Substitutions in a minibinder against adenylate cyclase

Target, a bacterial adenylate cyclase or one domain of it: MSNKRNIELEYKFWVKDKEKLIKVLDQKASASKPRQYQSNVMFDNPAGTMQKTDGRIRVRTFGDSGEKTLTYKKPLPPENGAKREIEYEIKFHDPNGQIEKILEAMEFLPTTSYERFQTTWEIDGVHVTLDEYPFADIIEIEGEKKDIERVAQELGFSTQQGLTKPADTLFQEWRKERGLTFKPHMRFDDFDK

Starting binder, 63 residues: MTYEEKLMKQANQIELYKSRGIQVAIEEEEFQTFLKFKKEGLEASSDREKRIMHRTLEFHGVI

The predicted pose of the binder on its target:
Amino acid sequence: MSNKRNIELEYKFWVKDKEKLIKVLDQKASASKPRQYQSNVMFDNPAGTMQKTDGRIRVRTFGDSGEKTLTYKKPLPPENGAKREIEYEIKFHDPNGQIEKILEAMEFLPTTSYERFQTTWEIDGVHVTLDEYPFADIIEIEGEKKDIERVAQELGFSTQQGLTKPADTLFQEWRKERGLTFKPHMRFDDFDK
Amino acid sequence: MTYEEKLMKQANQIELYKSRGIQVAIEEEEFQTFLKFKKEGLEASSDREKRIMHRTLEFHGVI
Repeated sequence: MSNKRNIELEYKFWVKDKEKLIKVLDQKASASKPRQYQSNVMFDNPAGTMQKTDGRIRVRTFGDSGEKTLTYKKPLPPENGAKREIEYEIKFHDPNGQIEKILEAMEFLPTTSYERFQTTWEIDGVHVTLDEYPFADIIEIEGEKKDIERVAQELGFSTQQGLTKPADTLFQEWRKERGLTFKPHMRFDDFDK
Repeated sequence: MTYEEKLMKQANQIELYKSRGIQVAIEEEEFQTFLKFKKEGLEASSDREKRIMHRTLEFHGVI
């Protein structure tokens, strides 16, 4: 396998008119994945290893099926101006919540959580992903740079206005701008009900 | 380990994380519920407080 496997390009944008965007994406896409609920939980240990190294351990749960991923991510120094990170991920079936118990036994506890609905389209060799968070809607365009720039322009996004931070970071900034304190859980129930 | 021992362990772990400035997934009201349990025992906890603590144990993988 060539050495490109852990380097991905992506651009994120705020979504203003979700319904209009979905209609355009449905018309243009060659394939799509149906809208899926996700629960995402980040973990750290009592030494704060993840916080101190800017690393991330995440358990992601897909709907009610018991399908999960366990992911480790860590930023690396940029190379030739390109952002780089380590990413290791496994997919597994765990309907009874054993991964959370394993992590607890290793003295890892949840640090934050976030929910979203995710829909993914394939358009002209790129993946376009709509993430519906409790606080905002974000679109991600992932692929080769030239293809991302072309598809973003076709969708009405300026790549100069792209977001560079993870959505959970954007959530805490969104709260801080409103005079609100840190909130460990980003849940739909806290916004719509 | 008994249920009450699990609650005490969780309360102590959350305090440890907070004392070290390490984020832990607990809302402030939920944390105060664990502090009340430590101070006054489980019989002093309301049904709502017991549900809060129970859900925290589940979310954190303790149960």

The target site spans strand residues Val41, Asp44 and Leu109 to Ser113, loops around Pro46 and Pro184, and helical residues including Gln51 and Glu104. The binder meets it with helix 1, the following loop and the end of helix 3. Every structure and binding outcome here comes from computation, not experiment. Each mutant is built on and compared with the parent sequence, meaning the best design so far, and all substitutions are in the binder.

1. Could Q13H, L16M and I63L boost predicted binding? Result: No, they likely reduce it sharply. In the parent, Gln13 rests on target Leu109, while Leu16 and Ile63 graze target Pro46 and Lys101. The mutant has no reliable pose, leaving the cause unclear.

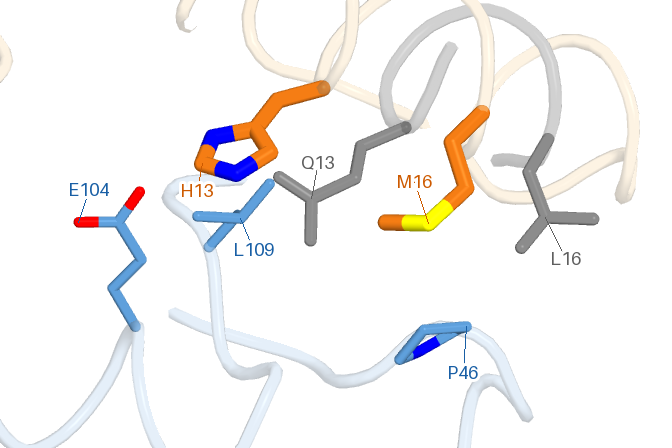
Q13H and L16M near target Pro46, Glu104 and Leu109, with old side chains gray, new ones orange and target residues blue, as in all close-ups. Only one of the repeated predictions is pictured each time, with dashes for its possible hydrogen bonds; some don't hold up in repeat predictions, and the text doesn't count them.

2. Does E30R reduce predicted binding? Result: Yes, greatly. Glu30 in helix 2 lies just within reach of target Arg187. The mutant finds no dependable placement, plausibly because an arginine here puts two positive charges together.

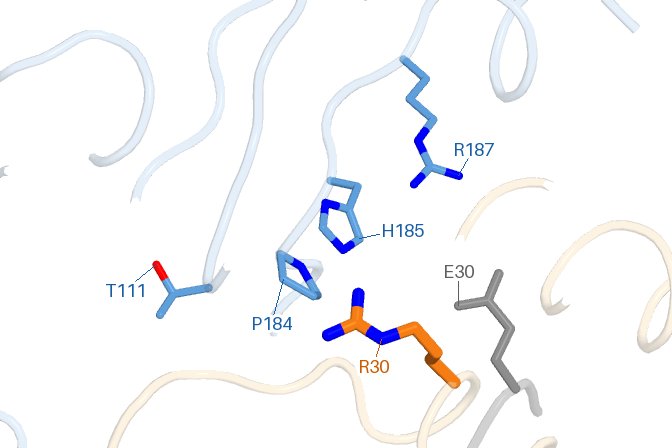
E30R near target His185 and Arg187.

3. How does the Q13M, A25F, I63M mutant fare in the model? Result: Far worse, with no trustworthy pose. In the parent, loop residue Ala25 lies against target Pro110 and Thr111, backbone hydrogen-bonded to backbone. A phenyl ring might pry this pairing apart, though either methionine could also contribute.

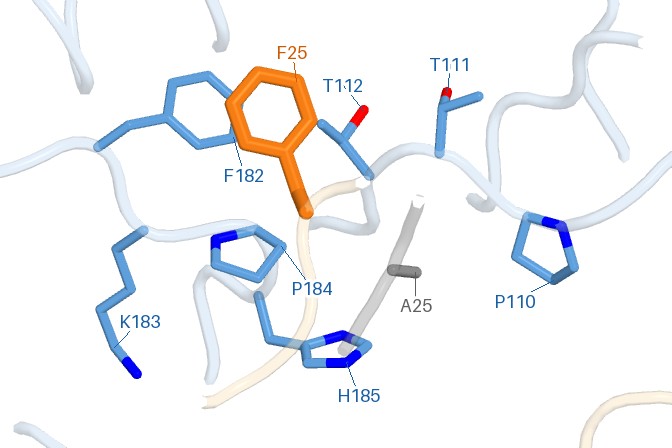
A25F laid onto the parent's pose, near target Pro110, Thr111 and Pro184.

4. Does the L16A, E27Y, F59W mutant lose or gain predicted affinity? Result: It loses heavily, and its pose is uncertain. Tyrosine cannot keep Glu27's salt bridge to target Lys183, and tryptophan may overfill Phe59's place against target Val41, Pro110 and His185. Neither effect is separable from the shortening of Leu16.

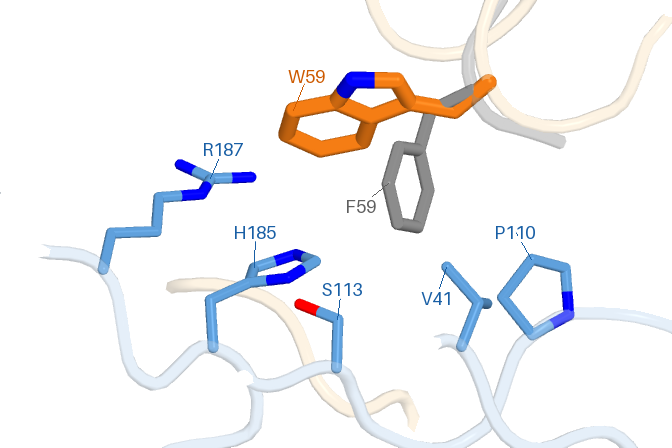
F59W laid onto the parent's pose, near target Val41, Pro110 and His185.

5. What is the computed effect of K9Y and Q23S? Result: Very unfavourable, with no settled pose. Tyrosine removes the charge that pairs Lys9 with target Glu104, and serine offers less surface than Gln23 lays against target Thr111 and Phe182. Either loss may matter.

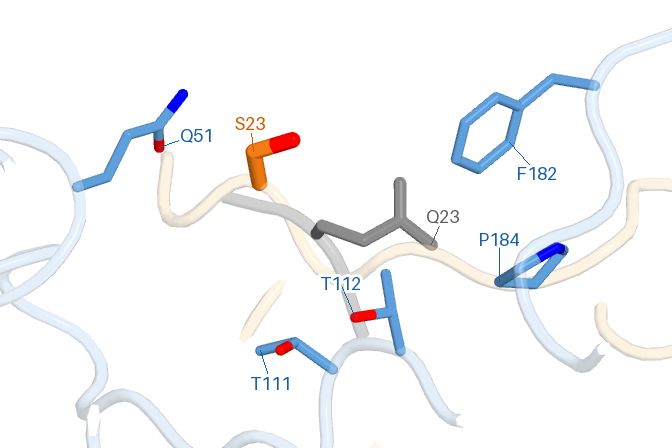
Q23S near target Thr111 and Phe182.

6. Could I52V boost predicted binding? Result: Yes, it likely does, and this mutant becomes the parent sequence. Neither isoleucine nor valine at this helix 3 position touches the target steadily, so contacts do not explain the gain.

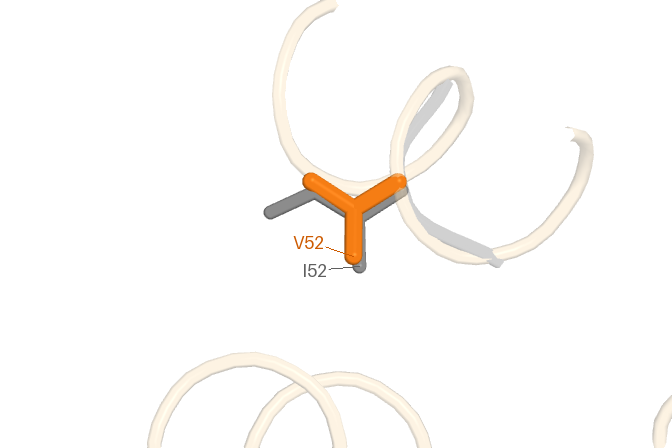
I52V, with no target residue close enough to draw.

7. Do K9I and R20Y reduce predicted binding? Result: Yes, severely, leaving no credible pose. In the parent, Lys9 pairs with target Glu104 and Arg20 hydrogen-bonds to the backbone of target Pro46. Removing both long, positive side chains from helix 1 may cost it two polar anchors.

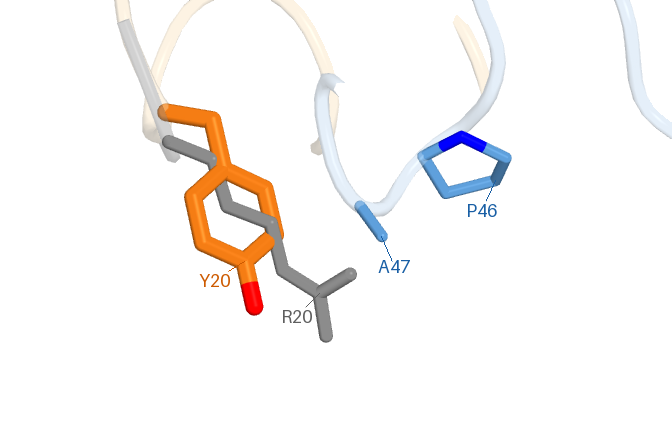
R20Y laid onto the parent's pose, near target Pro46 and Ala47.

8. How does the I26E, G61N mutant fare in the model? Result: Much worse, and it cannot be placed reliably. Ile26 only brushes target Pro184 and His185, and Gly61 brushes target Glu100, Lys101 and Glu104. Such light contacts explain little, though either substitution might disturb its loop.

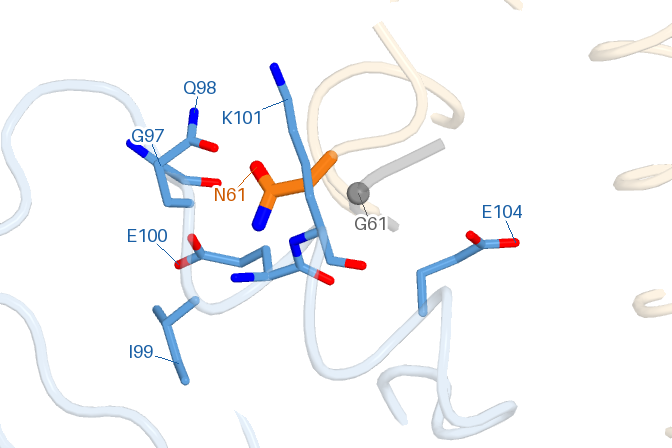
G61N laid onto the parent's pose, near target Glu100, Lys101 and Glu104.

9. Does the A25V, G61N mutant lose or gain predicted affinity? Result: It loses a great deal and has no convincing pose. The parent's Ala25 nestles against target Pro110, Thr111 and Thr112, with a further backbone hydrogen bond to target His185. Branched valine may crowd it, but G61N, shared with the previous mutant, could account for both losses.

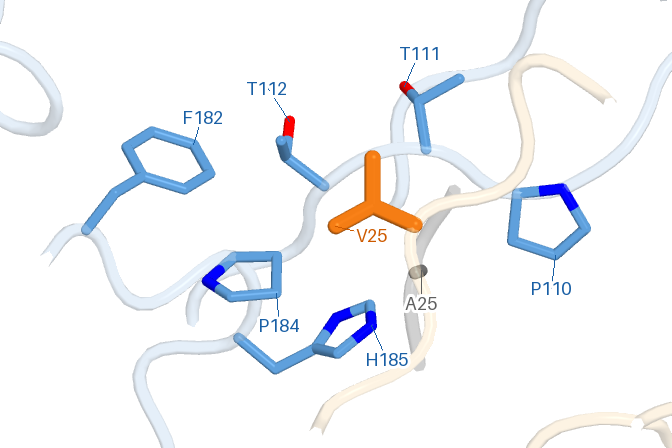
A25V near target Pro110, Thr111, Thr112 and His185.

10. What is the computed effect of Y17F and D47E? Result: Favourable, and both enter the parent sequence. Phe17 keeps the tyrosine's packing against target Asp44, Asn45, Pro46 and Leu109 but gives up hydrogen bonds to the backbone of target Asp44, Glu107 and Leu109. Gln13 also slips off target Leu109, and binder position 47 makes no steady contact either way. The hydroxyl seems dispensable, but the contacts do not explain the gain.

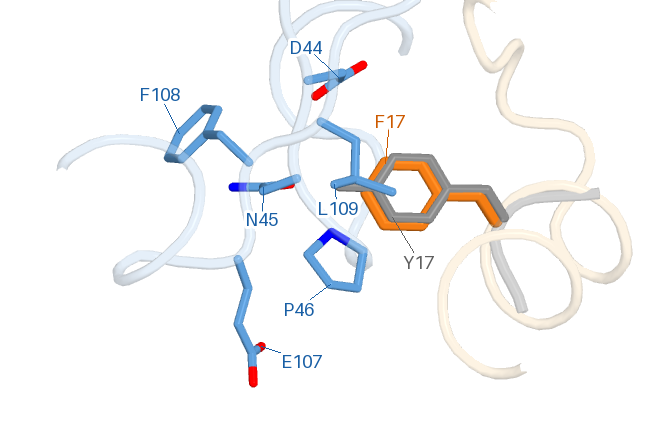
Y17F near target Asp44, Asn45, Pro46, Glu107 and Leu109.

11. Could I14L, V24A and F59M boost predicted binding? Result: No, they likely weaken it greatly, and no firm pose emerges. Ile14 has no lasting target contact and Val24 only slight ones. Flexible methionine may replace Phe59's ring poorly against target Val41, Pro110 and His185, although it is not tested alone.

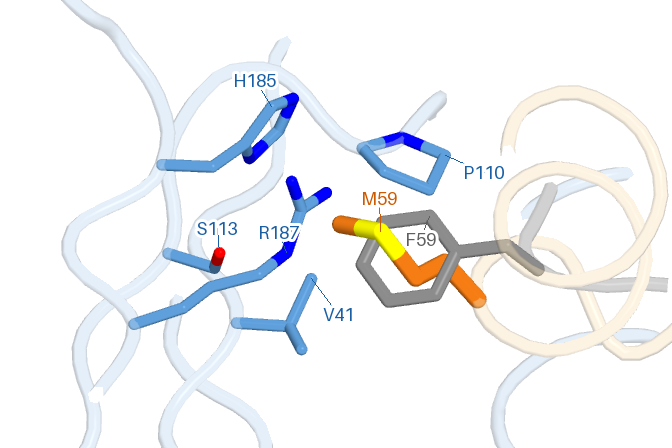
F59M near target Val41, Pro110 and His185.

12. Do G21W and G61W reduce predicted binding? Result: Yes, drastically, with the pose left unresolved. In the parent, Gly21's backbone hydrogen-bonds to target Gln51, and Gly61 skirts the target helix bearing Glu104. One or both loop positions may lack room for an indole ring.

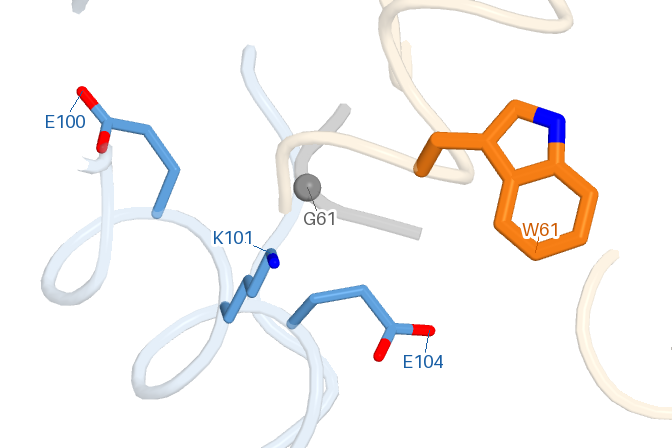
G61W laid onto the parent's pose, near target Glu100, Lys101 and Glu104.

13. How does the G21N, Q23K mutant fare in the model? Result: About equally, so the parent stays. Asn21 keeps the backbone hydrogen bond to target Gln51, so glycine appears optional here. Lys23 retains Gln23's contact with target Phe182, adds target Thr111 and bonds to target Gln51 through its backbone. Ala25 meanwhile loses touch with target Thr112, perhaps offsetting these additions.

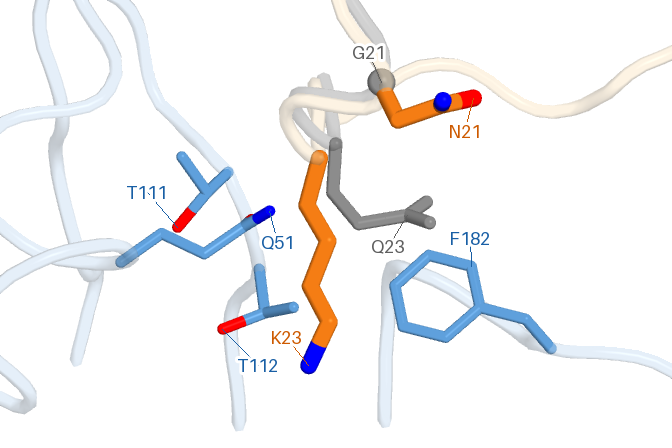
G21N and Q23K near target Gln51, Thr111, Thr112 and Phe182.

14. Does the F17H, I22L mutant lose or gain predicted affinity? Result: It loses substantially. His17 still meets target Asn45, Pro46 and Leu109 but not target Asp44. Leu22 keeps target Pro46 and Gly48 while trading Asp44 for Gln51, and Gly21's hydrogen bond to target Gln51 disappears. A smaller, more polar ring may suit position 17 poorly, though the two substitutions are confounded.

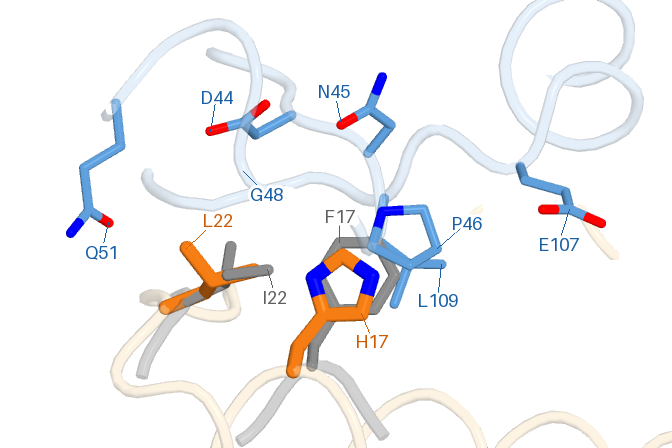
F17H and I22L near target Asp44, Pro46, Gln51 and Leu109.

15. What is the computed effect of A11L, I22L and H60F? Result: Favourable, and all three are carried forward. Phe60 extends the histidine's contact with target Pro110 to Leu109, plausibly a better match for this nonpolar patch. Leu22 again trades target Asp44 for Gln51, and position 11 has no steady contact. Glu30 gains a salt bridge to target Arg187, while Lys9 loses its own to target Glu104. No substitution earns sole credit, but I22L's presence here casts suspicion on F17H in the previous mutant.

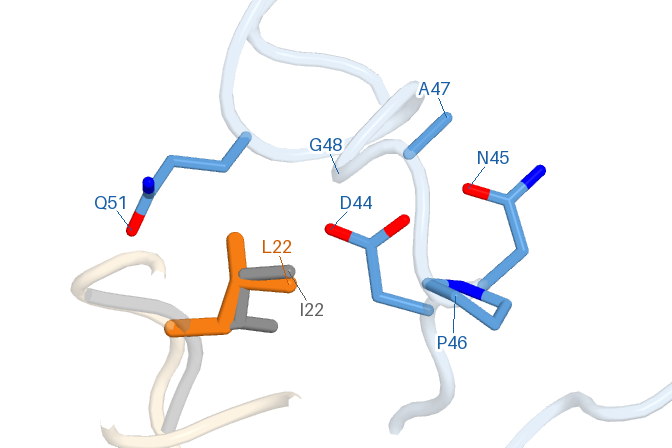
I22L near target Asp44, Pro46, Gly48 and Gln51.

16. Could Q23P and E30D boost predicted binding? Result: Yes, they likely do, and both join the parent sequence. Pro23 keeps the glutamine's packing against target Thr111 and Phe182 and may stiffen the loop. The shorter Asp30 gives up the salt bridge to target Arg187, which therefore seems inessential. Lys9 regains target Glu104, and Leu16 settles against target Pro46. Each substitution's share is unknown.

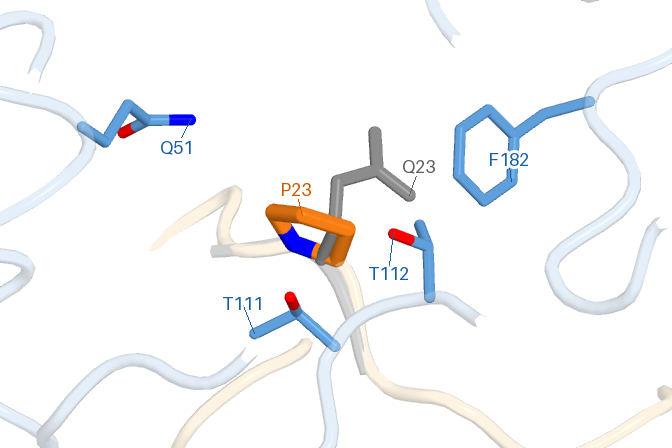
Q23P near target Thr111 and Phe182.

17. Do Q13Y, V24W and G61Y reduce predicted binding? Result: Yes, steeply, and no stable placement is found. In the parent, Gln13 lies on target Leu109, Val24 grazes target Pro110, Thr111 and Pro184, and Gly61 borders the target's Glu104 helix. Three added aromatic side chains may be too bulky, though none can be singled out.

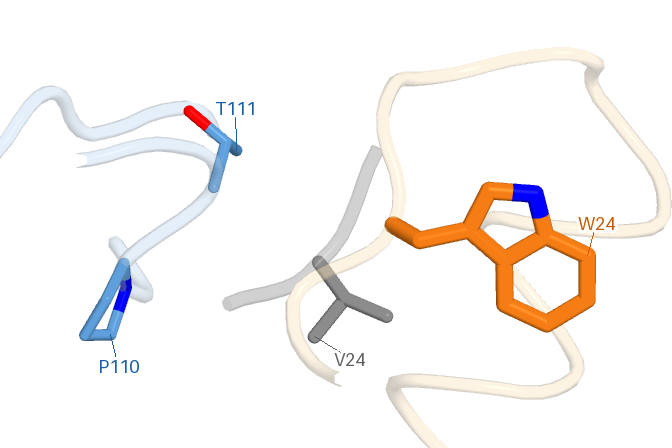
V24W near target Pro110 and Thr111.

The best design overall is mutant 16, which carries A11L, Y17F, I22L, Q23P, E30D, D47E, I52V and H60F. Its modelled interface is confident, and it is predicted to bind far better than the starting binder.

Final sequence: MTYEEKLMKQLNQIELFKSRGLPVAIEEEDFQTFLKFKKEGLEASSEREKRVMHRTLEFFGVI

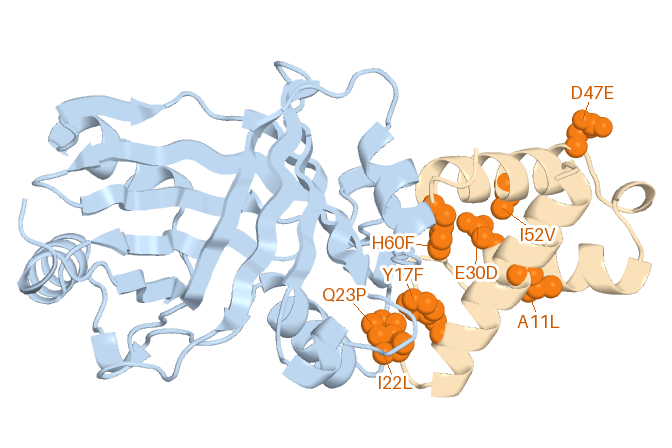
The final complex, with the target pale blue, the binder pale orange and side chains that differ from the start as orange spheres.

What does this target want from a binder? The predictions favor nonpolar packing around a backbone pairing. Binder Phe17, Leu16 and Leu22 gather around target Pro46, Phe59 and Phe60 cover target Pro110, and Gln13, Phe17 and Phe60 meet target Leu109. In the loop, Pro23 rests on target Thr111 and Phe182, and a small Ala25 hydrogen-bonds to the target strand. The favored polar contacts are Lys9 with target Glu104, Arg20 with the backbone of target Pro46, and Glu27 with target Lys183. Binder Val52 also helps in the model, for reasons the contacts do not show.

The predictions disfavor arginine at binder position 30, near target Arg187. Less certainly, since these substitutions come in groups, they argue against histidine at 17, larger side chains at 25 and 61, tryptophan at 21 or 24, and replacing Lys9, Gln13, Arg20, Glu27 or Phe59.